# Mutating a nanobody against a Pseudoalteromonas HPt domain

The surface this nanobody covers is largely helical, with hydrophobic side chains lying among polar and charged ones. It belongs to an HPt domain-containing protein from Pseudoalteromonas.

Target sequence: MFNPNTIQQLKDDVGVDVLTQLMQVFLTESTKLVEQLTAKSVQQSEIERLAHSLKSCARSYGADQLADIAADIENAAKSSPELAIIESKISLLSEVHKKTLNSLPKLN

Starting nanobody (VHH) sequence: QLQLVESGGGLVQAGGSMRLSCAASGSISGYANGWHRQAPGKQRELVAAIAGSTTYYDDSVKGRFTISRDNTKNTVYLQMNSLKVEDTAVYYCARFVVNGGPLTYWGQGTQVTVSS

A model of the two together, with the target as the first chain:
């Protein structure tokens, strides 16, 4: 679930102890963004911004498949497709996010 | 209430191919669908998913498995090629829900056994 080259570069840049703290930041921030995207109160006008933020967060930490799905949601929101199509992609994102977080303990 | 029924599982030799089908009792159009698997003693894991034209594959199956669906038949497919012993599991079909919808709908599962 995490790109090993990206994780190694982060480790080289900041060391193991700081990387562990950054991965907790990733957990917290990605969860906030996914919760906002999946909330029944989410405004359609906010979906592009939230997906963009999640894409950037996930890419920075090497969660490339999560980032790719977030990018697809961002692009769909820009082109103004039907909300049901966007919501189905958000459902897929939510499931991939769960799988991504379950792999976090393996970074030690 | 939506029902999902998996079929196409069975015994296959390593390196072989198998196609799973998931028939839905209602529309799958406009939803995300997925295949999960559960090997003995392991947690159920997402293997492949589809939402519109967007697909997802677990790294362990990427390039070997292909998810597709036929919205007119309300059927989701998983084509599994180059099967390995570690692909042995019960495979479950699912339809995902968002924002206060019903729980994720699951099928009953179909056993896939890959022999060496």

All structures and binding changes here come from a model's assessment of each variant's interface, and none is measured. Residues are numbered sequentially along each chain, without an antibody numbering scheme. Each variant is made from, and compared with, the working design, meaning the best nanobody so far.

## Ala32→Thr/Thr54→Gly/Asn99→Gly

What comes of a threonine in CDR1 and new glycines in CDR2 and CDR3?

Prediction: The predicted effect is negative, and no reliable complex emerges. Binder Thr54 hydrogen-bonds to target Asp72 and Lys89, and binder Asn99 to the backbone of target Thr38. Glycine removes both side chains, while threonine enlarges a residue with only faint contacts. Their individual effects cannot be separated here.

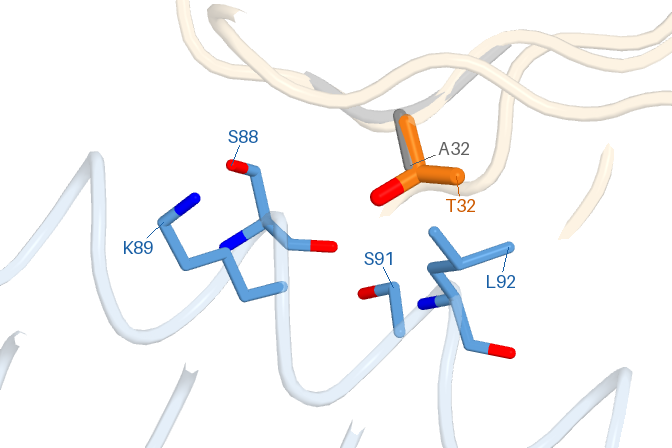
Ala32→Thr, with the old side chain gray, the new one orange, and target Ser88, Lys89, Ser91 and Leu92 blue. Only one of the repeated predictions is pictured each time, with dashes for its possible hydrogen bonds; the text counts only contacts that most of the models share.

## Gly30→Ser

What happens when this CDR1 glycine gains a small polar side chain?

Prediction: Predicted affinity falls. Binder Gly30 only grazes target Ala84 and Ser88, and with serine the nanobody's placement becomes uncertain. Such light contacts do not explain the loss.

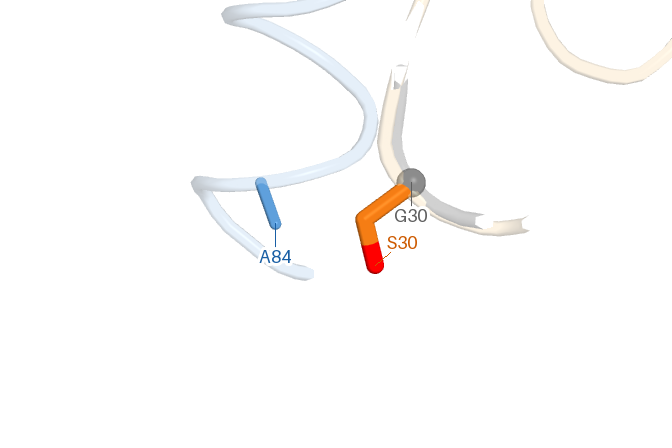
Gly30→Ser beside target Ala84.

## Ala32→Thr

How does the CDR1 threonine fare alone?

Prediction: The variant is predicted to bind worse. Binder Ala32 lies just within reach of target Ser88, Ser91 and Leu92. A branched side chain may crowd that helix, though there is no dependable structure to confirm it.

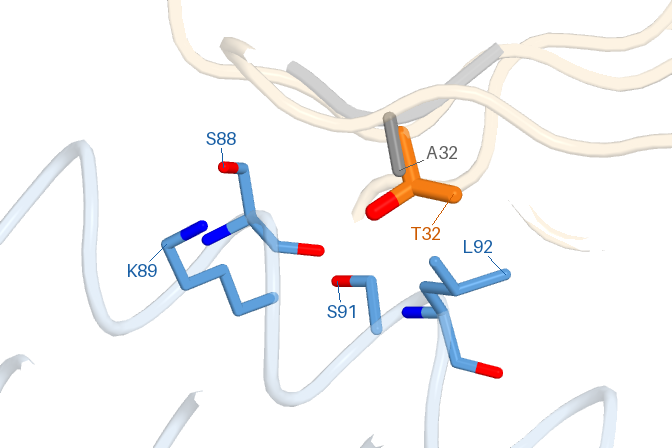
Ala32→Thr with target Ser88, Lys89, Ser91 and Leu92.

## Ala51→Trp/Ser53→Gln/Asp58→Gln

What do a tryptophan and two glutamines do in CDR2?

Prediction: They are predicted to be damaging, leaving the binding mode unresolved. Binder Ala51 rests against target Ser88, Lys89 and Leu92, where tryptophan may not fit. Binder Ser53 has little contact to lose, but neutral Gln58 cannot keep the salt bridge to target Lys99.

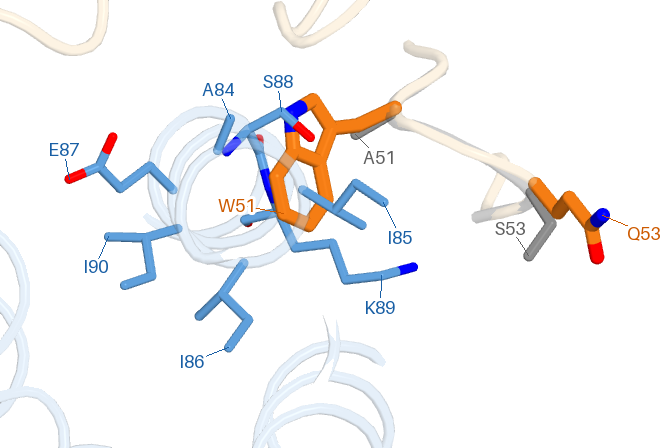
Ala51→Trp/Ser53→Gln along target residues Ala84 to Ile90.

## Asn99→Arg

How does a long, positively charged side chain behave in CDR3?

Prediction: Predicted affinity rises sharply, and this variant becomes the working design. Binder Asn99 hydrogen-bonds to the backbone of target Thr38 and leans on Lys40. Arginine keeps that packing, bonds instead to the backbones of target Lys40 and Val42, and adds packing and a salt bridge with Glu87. Its reach and multiple hydrogen-bond donors probably suit this patch. Elsewhere, binder Thr54 gains contact with target Ile69, while binder Tyr56 loses target Ile69 and Leu92.

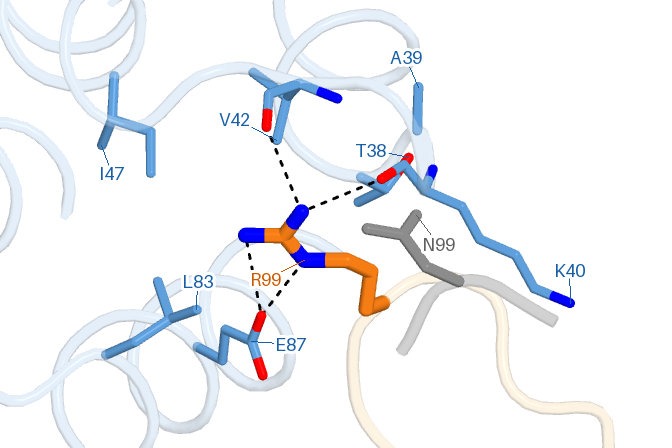
Asn99→Arg among target Thr38, Lys40, Val42 and Glu87.

## Arg99→Tyr

What if the same CDR3 position carries an aromatic ring?

Prediction: The predicted effect is strongly negative, with no trustworthy placement on the target. Tyrosine cannot form the salt bridge to target Glu87 and offers fewer donors to the backbone at Lys40 and Val42, which may explain the drop.

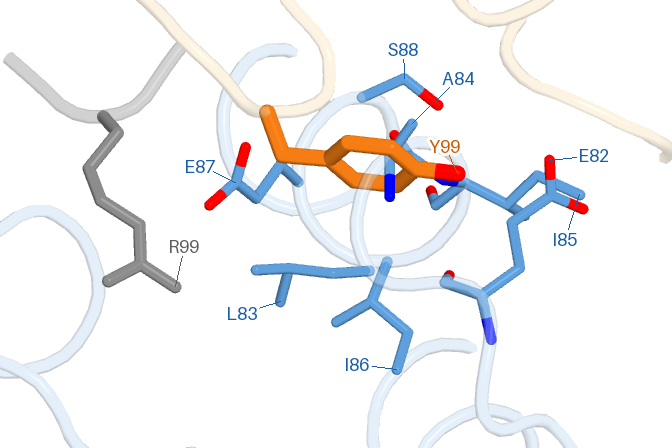
Arg99→Tyr with target residues Glu82 to Ser88.

## Ala32→Ser/Ser53→Asp/Arg99→Phe

What follows from a CDR1 hydroxyl, a CDR2 acid and a CDR3 phenyl ring?

Prediction: By the model, this variant is much less likely to bind, and its new contacts are uncertain. Binder Ala32 and Ser53 are marginal contacts beforehand. Phenylalanine lacks arginine's charge and side-chain hydrogen bonds, a plausible cause that is not isolated here.

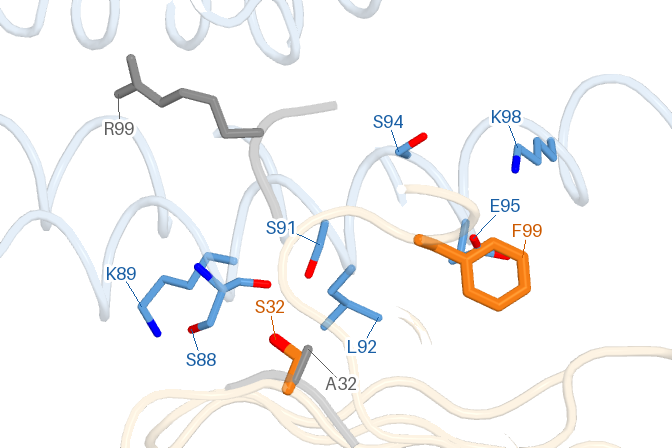
Ala32→Ser/Arg99→Phe with target Ser88, Ser91, Leu92 and Glu95.

## Ala51→Gln

How does a longer, polar side chain fare at this CDR2 position?

Prediction: It is predicted to be highly damaging. Binder Ala51 nestles against target Ser88, Lys89 and Leu92, close enough for its backbone to hydrogen-bond to Lys89. Glutamine yields no convincing complex, suggesting that this close approach needs a small residue.

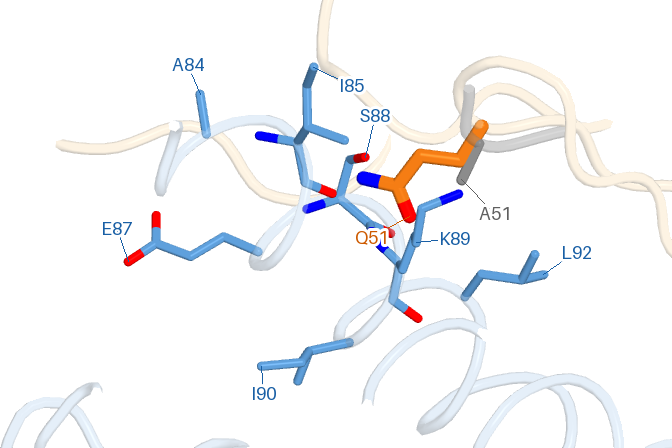
Ala51→Gln with target Ser88, Lys89 and Leu92.

## Gly30→Ser/Gly52→Asp/Ser53→Asp

What results when a CDR1 serine joins two adjacent CDR2 aspartates?

Prediction: Predicted affinity falls steeply, and the model cannot place the nanobody with confidence. Binder Gly30 skims target Ala84 and Ser88, while binder Gly52 and Ser53 skim target Lys89. Acids could complement that lysine, but position 52 may need glycine's small size or backbone freedom.

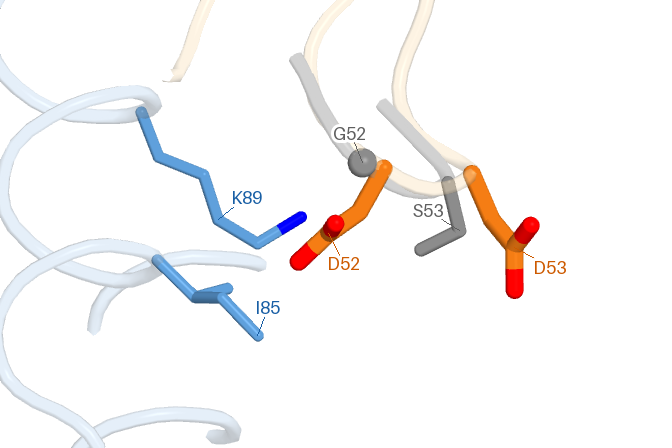
Gly52→Asp/Ser53→Asp near target Ile85 and Lys89.

## Gly30→Glu/Tyr31→Glu/Arg99→Lys

What about two glutamates in CDR1 with a lysine in CDR3?

Prediction: The variant is predicted to bind far worse and has no settled orientation. Binder Gly30 and Tyr31 brush target Ser88, a neutral residue that cannot balance two new charges. Lysine keeps arginine's charge but has fewer hydrogen-bonding options. Either change could contribute.

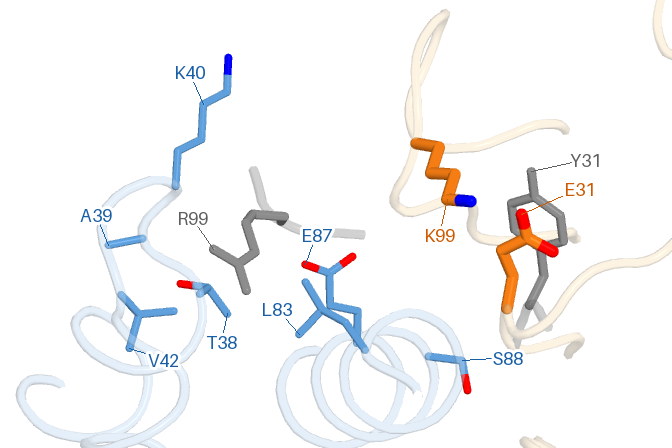
Tyr31→Glu/Arg99→Lys with target Lys40, Val42, Glu87 and Ser88.

## Ala51→Gln/Phe96→Asn/Arg99→His

How does the CDR2 glutamine combine with asparagine and histidine in CDR3?

Prediction: The predicted effect is heavily negative, with no reliable interface. Ala51→Gln is already very damaging alone in the model. This variant also removes the ring lying against target Glu95 and the arginine paired with target Glu87.

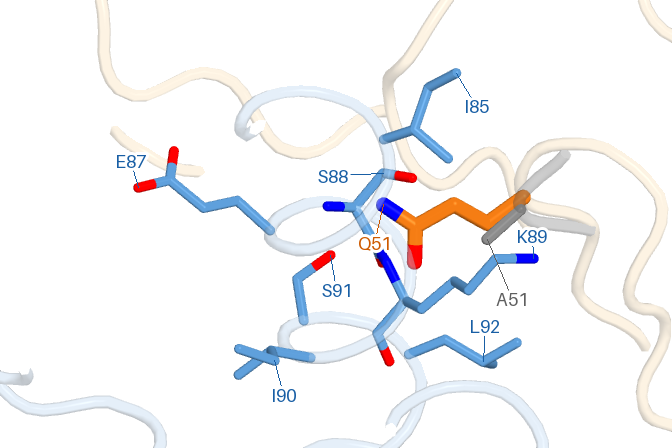
Ala51→Gln beside target residues Glu87 to Leu92.

## Gly30→Ser/Asn33→Leu/Ser53→Asp

What do serine and leucine in CDR1 do alongside one CDR2 aspartate?

Prediction: The combination is predicted to be advantageous, and all three mutations enter the working design. Binder Asp53 turns a glancing contact with target Lys89 into a salt bridge, a plausible but unisolated source of the gain. Binder Ser30 grazes target Ala84, Ile85 and Ser88, and binder position 33 has no stable contact before or after. Binder Arg99 loses its hydrogen bond to the backbone of target Lys40. Gly30→Ser, unfavorable alone in the starting design, can evidently be carried in this setting.

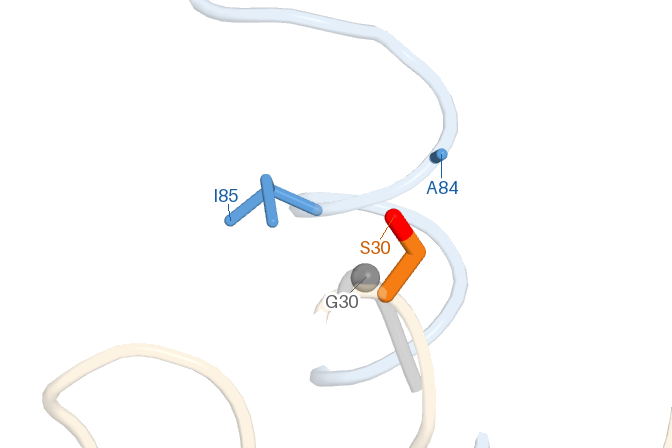
Gly30→Ser with target Ala84 and Ile85.

## Tyr56→Asn

What happens when a small amide replaces this CDR2 ring?

Prediction: Predicted affinity falls a long way. Binder Tyr56 spreads across target Met1, Gln65, Leu92, Val96 and Lys99. With asparagine the nanobody docks differently, and the new residue meets target Gly15, Asp17 and Val18, hydrogen-bonding to the backbones of the last two. The broad ring probably helps anchor the original arrangement.

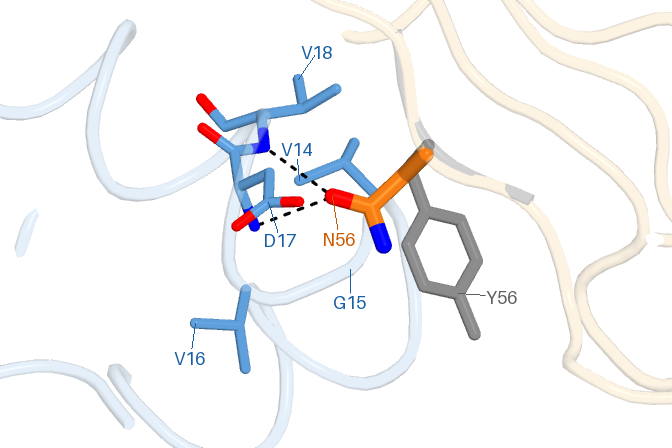
Tyr56→Asn with target Gly15, Asp17 and Val18.

## Asp58→Gln/Phe96→Glu/Arg99→Met

What is the effect of redistributing charge across CDR2 and CDR3?

Prediction: The model finds binding much less likely and offers no firm structure. Neutral residues at binder positions 58 and 99 cannot keep the salt bridges to target Lys99 and Glu87. Binder Glu96 may also be repelled by target Glu95, which the phenylalanine contacts.

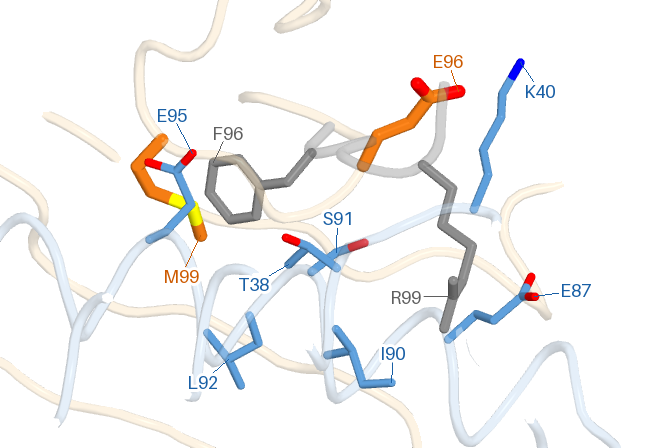
Phe96→Glu/Arg99→Met with target Lys40, Glu87, Leu92 and Glu95.

## Ser30→Asn/Val98→Pro/Arg99→Tyr

How does a CDR1 asparagine fare with proline and tyrosine in CDR3?

Prediction: The set is predicted to be severely damaging, leaving the complex ill defined. Binder Ser30 is peripheral, whereas Val98 sits against target Thr38 and Ser91, where proline might distort the loop. Arg99→Tyr, costly alone in an earlier working design, may be enough to explain the result.

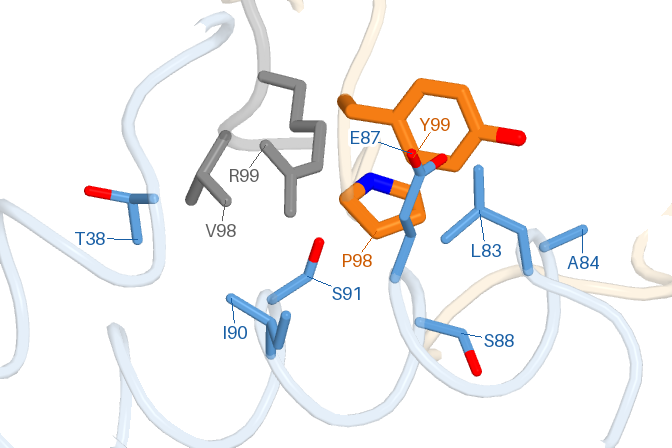
Val98→Pro/Arg99→Tyr with target Thr38, Glu87 and Ser91.

## Tyr57→His/Phe96→Leu/Gly100→Asp

What comes of a CDR2 histidine with leucine and aspartate in CDR3?

Prediction: This variant is predicted to bind better and becomes the working design. Binder Leu96 keeps phenylalanine's contact with target Glu95 and adds Leu92, perhaps a better hydrophobic fit. Binder His57 preserves a backbone hydrogen bond to target Gln65. Binder Asp100 has no lasting contact, where glycine brushes target Lys40.

Elsewhere, binder Leu46 gains packing against target Lys99, while binder Arg99 loses its packing and salt bridge with target Glu87, so that pairing appears dispensable here. No single mutation can take the credit.

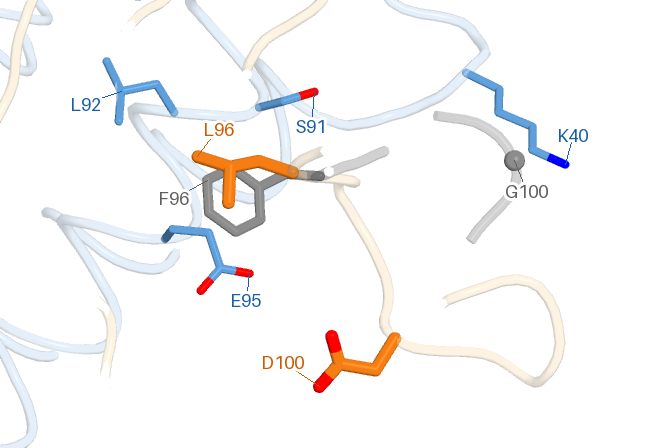
Phe96→Leu/Gly100→Asp with target Lys40, Ser91, Leu92 and Glu95.

## Tyr31→Leu/Ala32→Tyr/Tyr56→Glu

What if CDR1 takes leucine and tyrosine while CDR2 takes glutamate?

Prediction: A large fall in predicted affinity follows, with no credible docking. Binder Tyr31 hardly meets target Ser88, but binder Ala32 now presses against it and may lack room for a ring. Glutamate also seems a poor substitute for binder Tyr56 over hydrophobic target Leu92 and Val96.

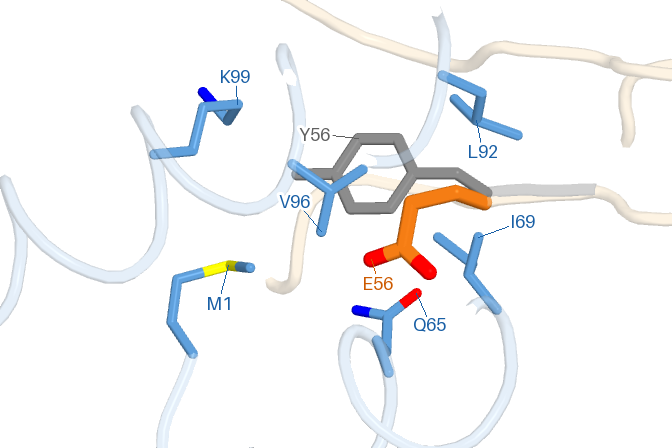
Tyr56→Glu among target Met1, Gln65, Leu92, Val96 and Lys99.

## Ser29→His/Thr54→Gly/Val97→Ala

How does a larger CDR1 residue combine with smaller ones in CDR2 and CDR3?

Prediction: The variant is predicted to bind much worse. Binder His29 gains a hydrogen bond to target Glu82 and firmer contact with Ile85, and binder Ala97 remains marginal. Glycine, however, gives up binder Thr54's packing against target Ile69, Asp72 and Leu92 and its hydrogen bonds to Asp72 and Lys89.

Binder Asp53, Tyr56 and Asp59 also lose their links to target Lys89, Leu92 and Gln65, respectively. These losses around CDR2 probably outweigh the gains, which include binder Arg99 pairing with target Glu87 again.

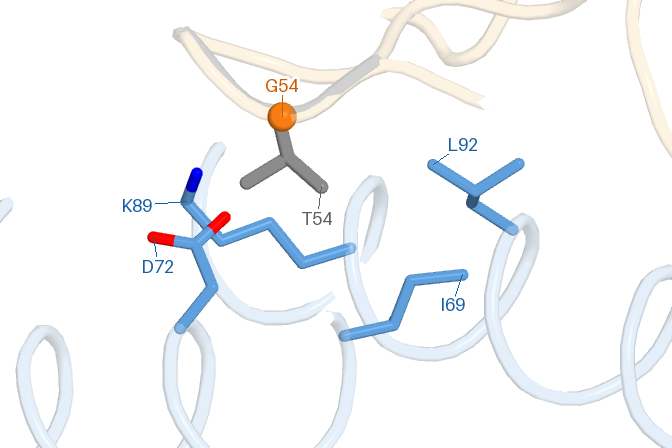
Thr54→Gly with target Ile69, Asp72, Lys89 and Leu92.

## Ser29→Leu/Thr54→Trp/Val98→Ala

What do a CDR1 leucine, a CDR2 tryptophan and a CDR3 alanine do together?

Prediction: Their predicted effect is strongly negative, and no clear binding mode remains. Tryptophan may be too bulky for binder Thr54's place between target Asp72 and Lys89. Alanine offers target Thr38 and Ser91 less surface than valine, while binder Ser29 has only a faint contact to lose.

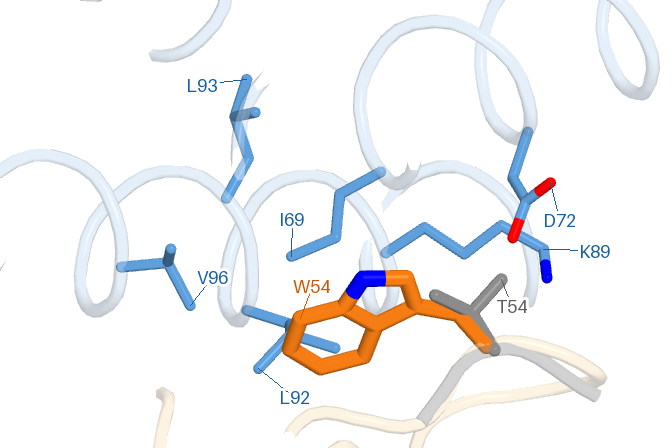
Thr54→Trp among target Ile69, Asp72, Lys89 and Leu92.

## The final design and what the target wants

The best design overall carries Gly30→Ser/Asn33→Leu/Ser53→Asp/Tyr57→His/Phe96→Leu/Asn99→Arg/Gly100→Asp. It is predicted to bind far better than the starting nanobody, with a confidently modelled interface.

Final sequence: QLQLVESGGGLVQAGGSMRLSCAASGSISSYALGWHRQAPGKQRELVAAIAGDTTYHDDSVKGRFTISRDNTKNTVYLQMNSLKVEDTAVYYCARLVVRDGPLTYWGQGTQVTVSS

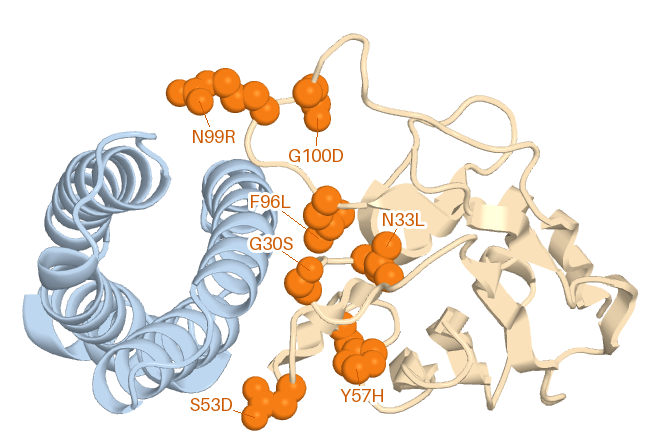
The final complex, with the target pale blue, the binder pale orange and side chains that differ from the start as orange spheres.

The predictions favor an interface centered on CDR2. It has a small Ala51 against target Ser88, Lys89 and Leu92, a compact, polar Thr54 bonding to target Asp72 and Lys89, and an aromatic Tyr56 over target Leu92 and Val96. Acids at binder positions 53 and 58 complement target Lys89 and Lys99, while framework Leu46 and Asp59 add contacts to target Lys99 and Gln65.

In CDR3, the favored design has medium-sized hydrophobic residues, with Leu96 against target Leu92 and Glu95, and Val98 against target Thr38 and Ser91. Arginine at binder position 99 brings the largest predicted gain, although its salt bridge does not persist in the final design.

The predictions argue most directly against enlarging binder Ala32 or Ala51, shrinking Tyr56, or exchanging Arg99 for tyrosine. Replacing binder Thr54, neutralizing Asp58 and making other substitutions at Arg99 also look unfavorable, though that evidence comes only from combined mutations.